# Substitutions in a minibinder against an HTH merR-type domain-containing protein

The target is an HTH merR-type domain-containing protein from the Terrabacteria group.

Target sequence: MDREEPYKKTFSLADIARMLGKPRTTLQAWRDQFKPYLPTVAGTKGRTLRYEQEALELFKLIANMKDAQEPPEIIEQMLKQNVDYIVVEESDEDNEITKPIIQTMYESMKEVSIYFQEQKVMNMELLKRIDNLEQTNQTLTNKIDEQQKTIDRKINNRDQQLLEVVREIQETKKLVASSQQEKSWFAKLFKK

Starting binder: SSFAELSPAERIAAAERLHGEVLRLMREASRAEAGGRRVSARTIRRILRLIFILQRQIEELAA

Folding the sequences together gives this model.
Amino acid sequence: MDREEPYKKTFSLADIARMLGKPRTTLQAWRDQFKPYLPTVAGTKGRTLRYEQEALELFKLIANMKDAQEPPEIIEQMLKQNVDYIVVEESDEDNEITKPIIQTMYESMKEVSIYFQEQKVMNMELLKRIDNLEQTNQTLTNKIDEQQKTIDRKINNRDQQLLEVVREIQETKKLVASSQQEKSWFAKLFKK
Amino acid sequence: SSFAELSPAERIAAAERLHGEVLRLMREASRAEAGGRRVSARTIRRILRLIFILQRQIEELAA
């Protein structure tokens, strides 16, 4: 007759460890560390302690944050924010106080979603433009480097050519000096 | 904050994750209301706080 309430799915700690692919000892440590924030099935304790579906979601959150290497105090702060379950109570009357707040919530989120989509598109386009500019800068840097190498090679070639010209001038001076010495010796012989 | 330390691509991904989580919570709240049930003020405040955090993240994307 009243069959909706008795059939809540519950989990042992071992069930949750298996579902998350984590060692049971790891979940035992998380259980002990975050105990006040983890809802359990009423009337269960000790070795028979069982957890409701919401606790499974919290263990998933803990696992994600631990994998992201978040500090325990940040994890605890996040769990504190989630202590208040979505509490659903049947009501015979509209709640005049909460309707304007709920309306504000939906309108705010609609505006946020539109703005987020716009910012996401703009940011992705800017990242593409930055990447393109970085590629262009690298290409220009490579071109400057190659031009410098070409200039250096030309300078070295001109330096080597200049050194060869200097050497040829020095060799010519030796030949002229030797010839002048011979003429001087001959001039001395004929003087008189 | 750790959000400011993320790369631009990581910031977009983090904001996308939070955006999806807020939408999920709002869908659950909407289903409860369609079923004639009242969503607690505490839950509404939590959703509003997450929306505020998301707005801040999106403003960081604009900077």

All structures and outcomes described here are computed predictions, untested by experiment.

## Trial 1: H19I+R42K+I47M+R49H

H19I+R42K+I47M+R49H is predicted to impair binding severely. In the starting design, the initial parent, His19 lies against target Met109 and Phe116 and hydrogen-bonds to Ser113. Binder Arg42 pairs with target Asp84, binder Ile47 meets target Met105, and binder Arg49 grazes target Gln81. Isoleucine cannot supply the histidine's hydrogen bond, but the variant has no reliable pose in which to check that explanation.

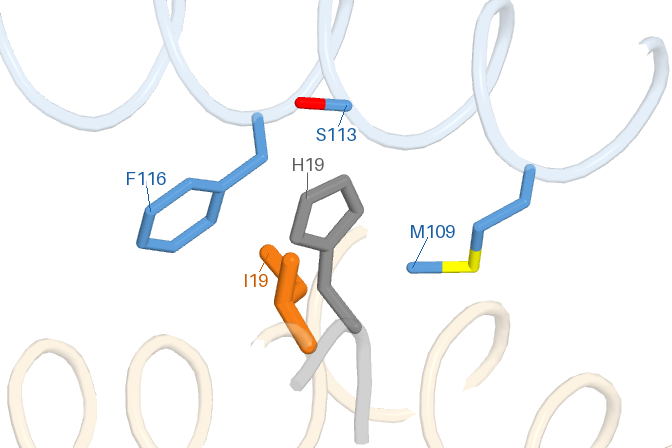
H19I, with the old side chain gray, the new one orange, and target Met109, Ser113 and Phe116 blue. In every panel, a dashed line is a polar contact in that particular model; some don't hold up in repeat predictions, and the text doesn't count them.

## Trial 2: E33G+I44P+I58L

Variant E33G+I44P+I58L shows a loss in predicted affinity. The binder shifts, with position 33 losing target Ile102 and position 58 losing target Gln119. Binder Pro44 still meets target Ile101 and Ile102, although proline and glycine may both destabilize their helices.

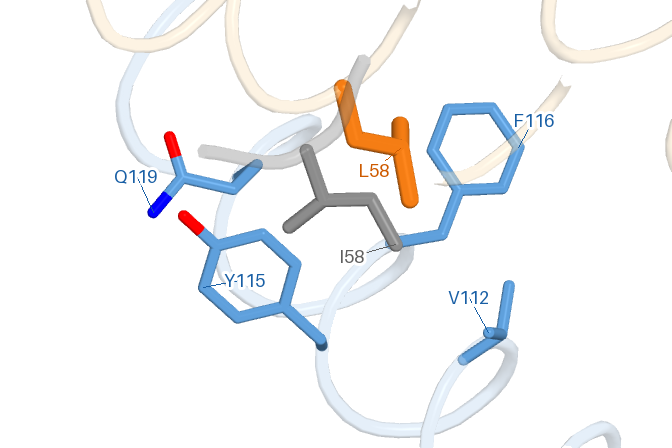
I58L beside target Val112, Tyr115, Phe116 and Gln119.

## Trial 3: M26V+R46Y+I58W

It seems that M26V+R46Y+I58W, placed in the parent, is highly unfavorable to modelled binding. The parent's Met26 rests on target Met105, Tyr106 and Met109, its Arg46 hydrogen-bonds to target Asn82, and its Ile58 contacts target Tyr115, Phe116 and Gln119. The variant cannot be placed confidently; valine may be too short, or the aromatics too bulky.

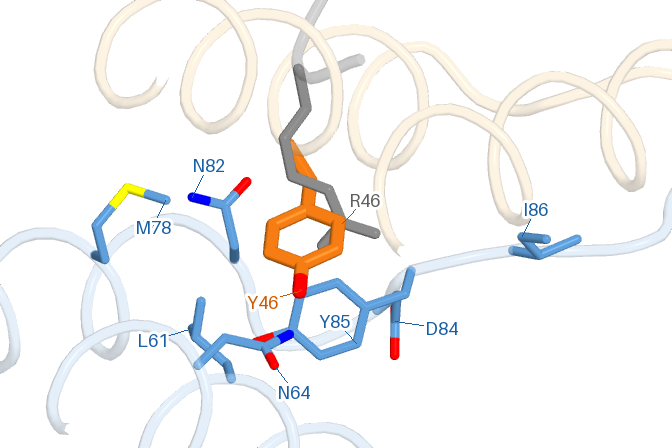
R46Y near target Asn82, Asp84, Tyr85 and Ile86.

## Trial 4: I12V+I44V+I47V+R49E

I12V+I44V+I47V+R49E is expected to impair binding. In a shifted pose, binder Val12 retains target Asn123 but loses Lys120 and Met124. Binder Val44 and Val47 keep their partners, while Glu49 has no stable one. Trimming the isoleucines plausibly loosens packing, though the charge reversal could also contribute.

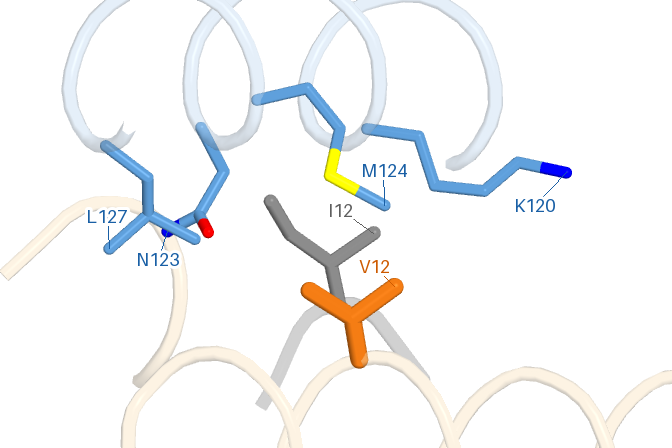
I12V with target Lys120, Asn123, Met124 and Leu127.

## Trial 5: I44L

Variant I44L gains computed affinity and becomes the parent. On the binder's second helix, Ile44 contacts target Ile101 and Ile102; leucine keeps both and adds Thr98 and Met105. The pose adjusts, bringing binder Arg45 against target Ile101 and binder Leu48 against target Thr104. Leucine branches farther from the backbone and favors helices, so it probably fits this largely hydrophobic patch better.

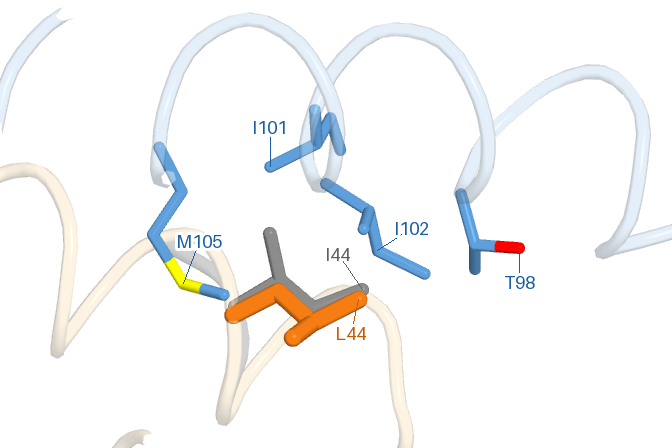
I44L among target Thr98, Ile101, Ile102 and Met105, with the old binder superposed on the new pose.

## Trial 6: A4P+E16D+I58A+E60R

In the parent, A4P+E16D+I58A+E60R appears favorable to predicted binding, and all four substitutions are carried forward. Binder Arg60 hydrogen-bonds to the backbone of target Ala68, whereas glutamate had no lasting contact. Binder Asp16 preserves the salt bridge to target Lys120, and binder Ala58 keeps target Tyr115 and Phe116 while releasing Gln119. Position 4 remains off the interface.

The pose also moves, setting binder Arg49, Phe52 and Ile53 against target Asn82, Met78 and Leu61, respectively. This wider engagement may explain the gain, but no single substitution can be credited.

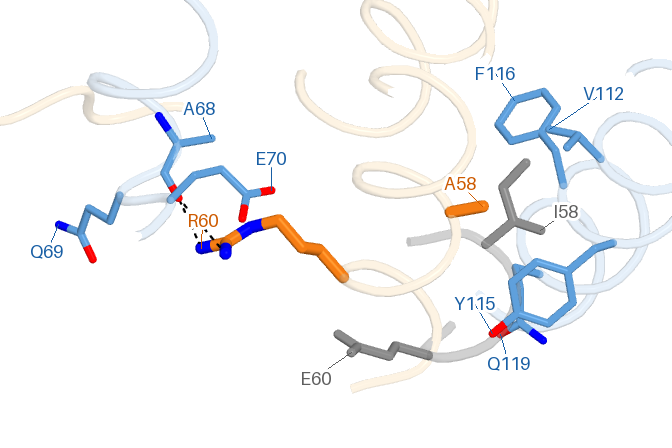
I58A+E60R with target Ala68, Glu70, Tyr115 and Phe116.

## Trial 7: D16L

D16L is predicted to weaken binding greatly. On the binder's first helix, Leu16 still touches target Phe116 and Lys120 but cannot form aspartate's salt bridge to the lysine. The pose shifts, and the pairing of binder Arg42 with target Glu54 is among the other losses. Since glutamate and aspartate both make the bridge, negative charge seems more useful here than added hydrophobic surface.

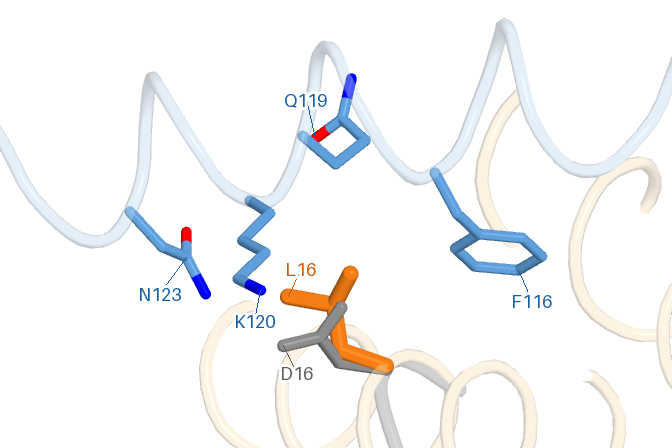
D16L beside target Phe116 and Lys120, with the old binder superposed on the new pose.

## Trial 8: M26N+L44M+R45W+R49K

Variant M26N+L44M+R45W+R49K shows a large loss in modelled affinity. In the parent, Met26 and Leu44 both contact target Met105, Arg45 pairs with target Glu54, and Arg49 lies along target Leu58, Leu61, Met78 and Asn82. No dependable pose emerges for the variant. Polar asparagine in a hydrophobic patch and the loss of charge at position 45 are plausible causes.

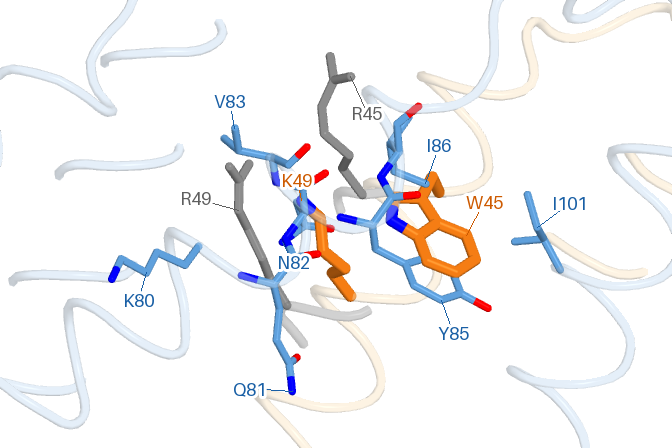
R45W+R49K near target Gln81, Asn82, Tyr85 and Ile86, with the variant overlaid on the parent's pose.

## Trial 9: S1R+V39L+L44M

S1R+V39L+L44M seems strongly unfavorable to computed binding. The parent's Ser1 has no stable partner and its Val39 only brushes target Ile102, whereas its Leu44 sits against target Ile101, Ile102 and Met105. The variant's placement is uncertain. L44M, shared with trial 8, is a suspect, but the loop substitutions cannot be excluded.

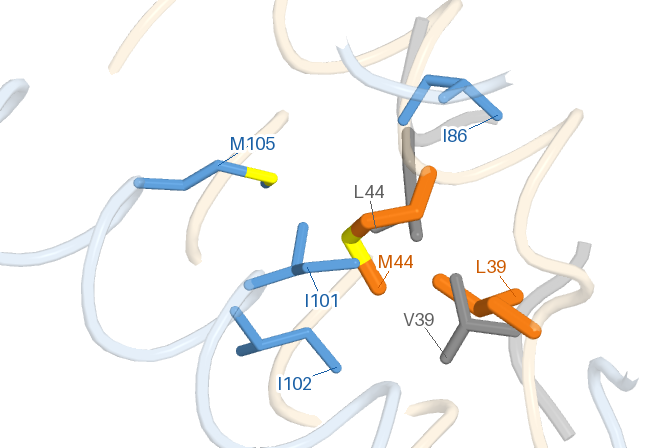
V39L+L44M near target Ile86, Ile101, Ile102 and Met105, overlaid on the parent's pose.

## Trial 10: H19M+L54E+Q55M+E59M

H19M+L54E+Q55M+E59M is expected to impair binding sharply. The parent's Leu54 covers target Met109, Val112 and Phe116, while its Gln55 and Glu59 touch target Val112 and Tyr115, respectively. The variant yields no trustworthy complex. Burying a charge at position 54 is probably costly, as may be losing the hydrogen bond from binder His19 to target Ser113.

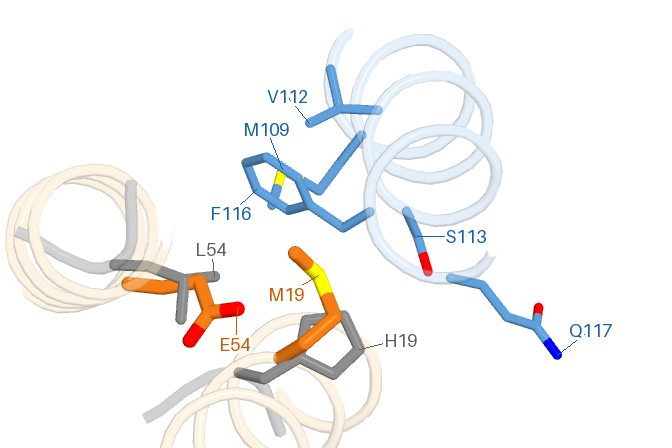
H19M+L54E with target Met109, Val112, Ser113 and Phe116.

## Trial 11: R60K

Variant R60K loses predicted affinity. Binder Lys60 only skims target Ala68 and lacks arginine's hydrogen bond to its backbone. Binder Phe52 also leaves target Met78, although binder Gln57 gains a hydrogen bond to target Glu70. With charge conserved, the difference probably lies in arginine's reach and hydrogen-bonding geometry.

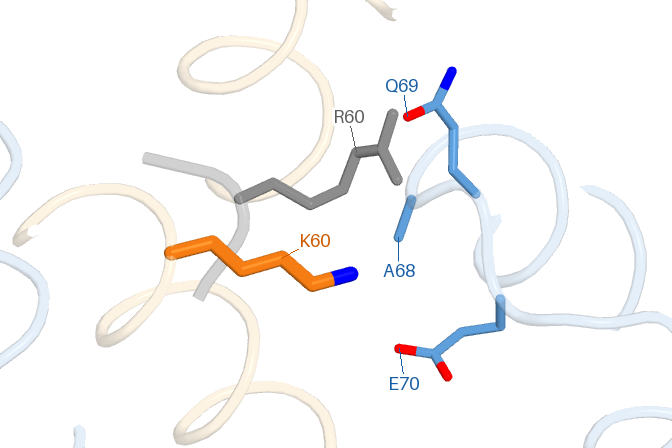
R60K beside target Ala68, Gln69 and Glu70.

## Trial 12: M26L

Placed in the parent, M26L appears unfavorable to modelled binding. Binder Leu26 keeps target Met105, Tyr106 and Met109 and adds a backbone hydrogen bond to Tyr106, so local contacts do not explain the result. The cost may come from a shift in pose, which creates contacts elsewhere but separates binder Arg42, Arg49 and Phe52 from target Glu54, Asn82 and Met78, respectively.

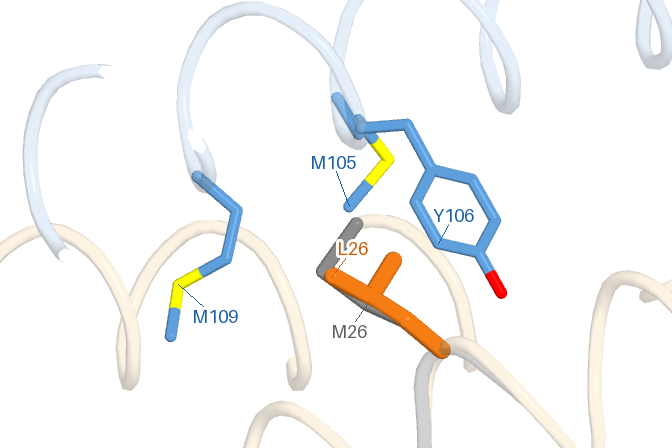
M26L with target Met105, Tyr106 and Met109, the old binder superposed on the new pose.

## Trial 13: E33L

E33L is predicted to impair binding severely. The parent's Glu33, late in the first helix, leans on target Ile102, and the variant has no reliable pose. That contact alone does not explain the loss, since leucine should suit an isoleucine neighbor. The acid may instead complement nearby target Lys99.

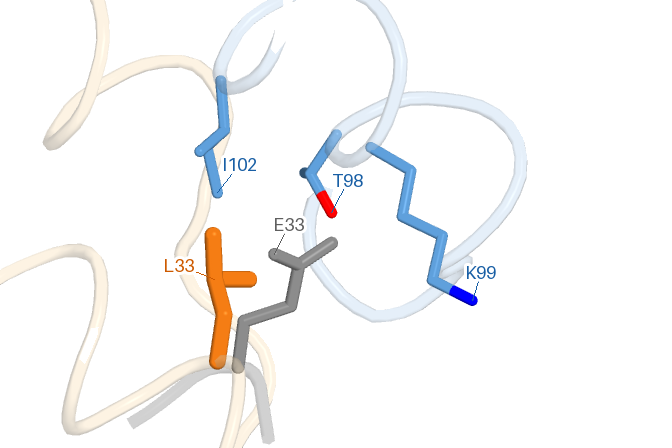
E33L near target Thr98, Lys99 and Ile102, overlaid on the parent's pose.

## Trial 14: A9R+M26L+L48G

Variant A9R+M26L+L48G shows a gain in computed affinity and becomes the parent. Binder Arg9 rests on target Leu127, which alanine hardly reached, and binder Leu26 keeps methionine's partners. Binder Gly48 exchanges packing against target Tyr85 and Met105 for a backbone hydrogen bond to Gln81. Elsewhere, binder Arg49 gains salt bridges to target Glu54 and Glu57, while binder Arg42 loses its bridge to Glu54.

Because M26L alone is unfavorable, the benefit presumably comes from A9R, L48G or the combination. Removing the side chain at position 48 may let the second helix approach more closely.

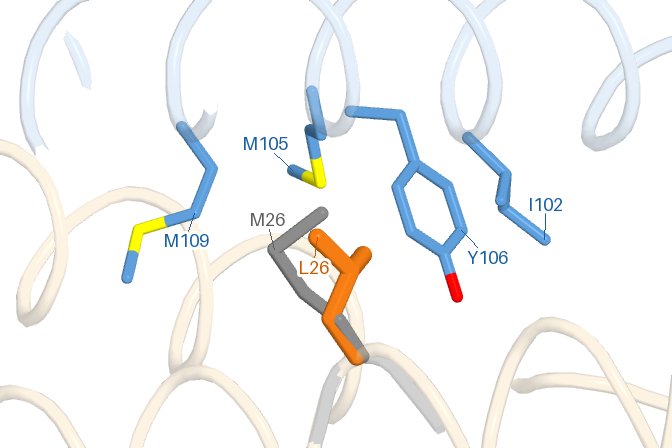
M26L with target Ile102, Met105, Tyr106 and Met109.

## Trial 15: L23N

L23N seems inconsequential for predicted binding and is not retained. Binder Leu23 contacts target Met109, which asparagine scarcely touches. The contact may be dispensable because binder His19, Val22 and Leu26 also surround that methionine.

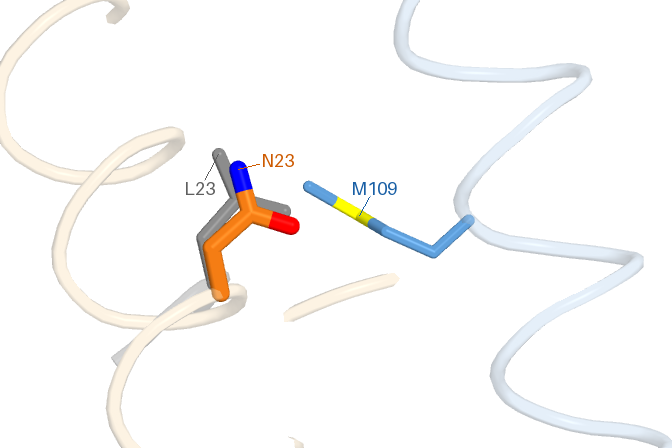
L23N beside target Met109.

## Trial 16: E33G+L44A+E59R

E33G+L44A+E59R is expected to weaken binding greatly. Binder Gly33 gives up nearly all of glutamate's contact with target Asn95, Lys99 and Ile102. Binder Ala44 only grazes target Ile101 and Met105, while binder Arg59 keeps target Tyr115. Lost packing at positions 33 and 44 is the likeliest cause.

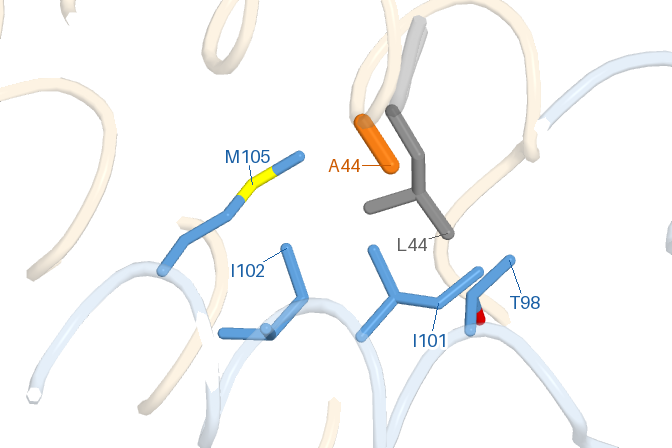
L44A with target Thr98, Ile101, Ile102 and Met105.

## Trial 17: F3L+E33D+L61G

Variant F3L+E33D+L61G shows a loss in modelled affinity. Binder Leu3 loses target Asp67, and binder Asp33 keeps target Lys99 and Ile102 but not Asn95. Binder Gly61 abandons target Phe116, Gln119 and Asn123, including a backbone hydrogen bond to the last. Each smaller residue sheds contacts, so any could contribute.

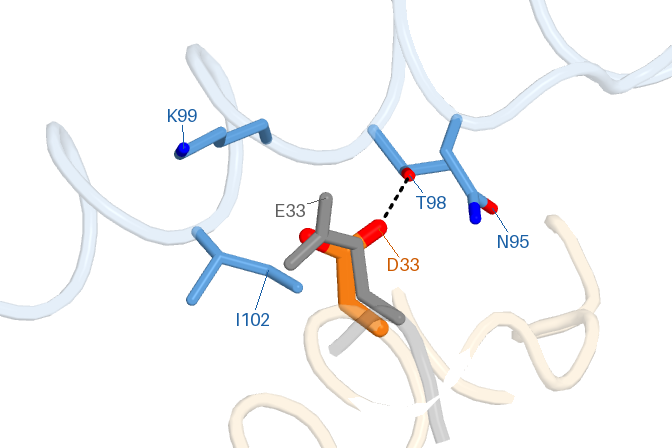
E33D with target Asn95, Thr98, Lys99 and Ile102.

## A4P+A9R+E16D+M26L+I44L+L48G+I58A+E60R

The best design combines trials 5, 6 and 14 and is predicted to bind far better than the start, with a confidently modelled interface.

Final binder: SSFPELSPRERIAAADRLHGEVLRLLREASRAEAGGRRVSARTLRRIGRLIFILQRQAERLAA

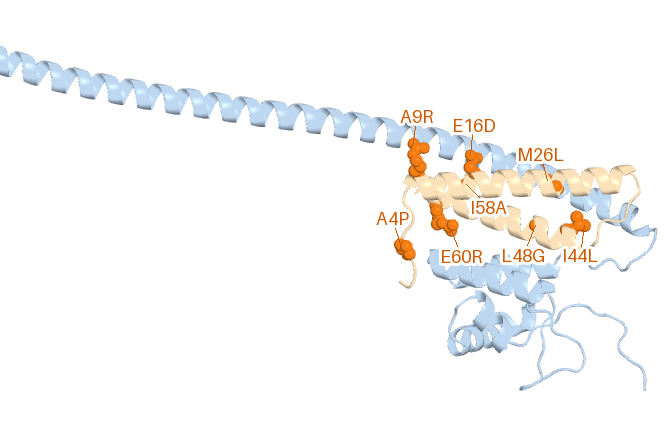
The final complex, with the target pale blue, the binder pale orange and side chains that differ from the start as orange spheres.

## What the predictions favor

The predictions favor two binder helices covering the target's hydrophobic stripe from Ile101 to Phe116. On the binder, leucine outperforms isoleucine at position 44, supported by nonpolar residues at 22, 26, 47, 51 and 54. Small residues are accommodated at 48 and 58, and position 23 tolerates asparagine.

Around this core, single substitutions support an acid at binder position 16 facing target Lys120, glutamate at 33, and arginine at 60 near target Ala68 and Glu70. Less directly, the models favor binder His19 against target Ser113, binder Leu61 against target Phe116 and Asn123, and binder arginines at 42, 45 and 49 facing target Glu54 and Glu57.

The clearest choices to avoid in the binder are leucine at 16 or 33, lysine at 60, and M26L on its own. Combined substitutions also argue against shrinking position 44 or placing polar side chains at 26 or 54.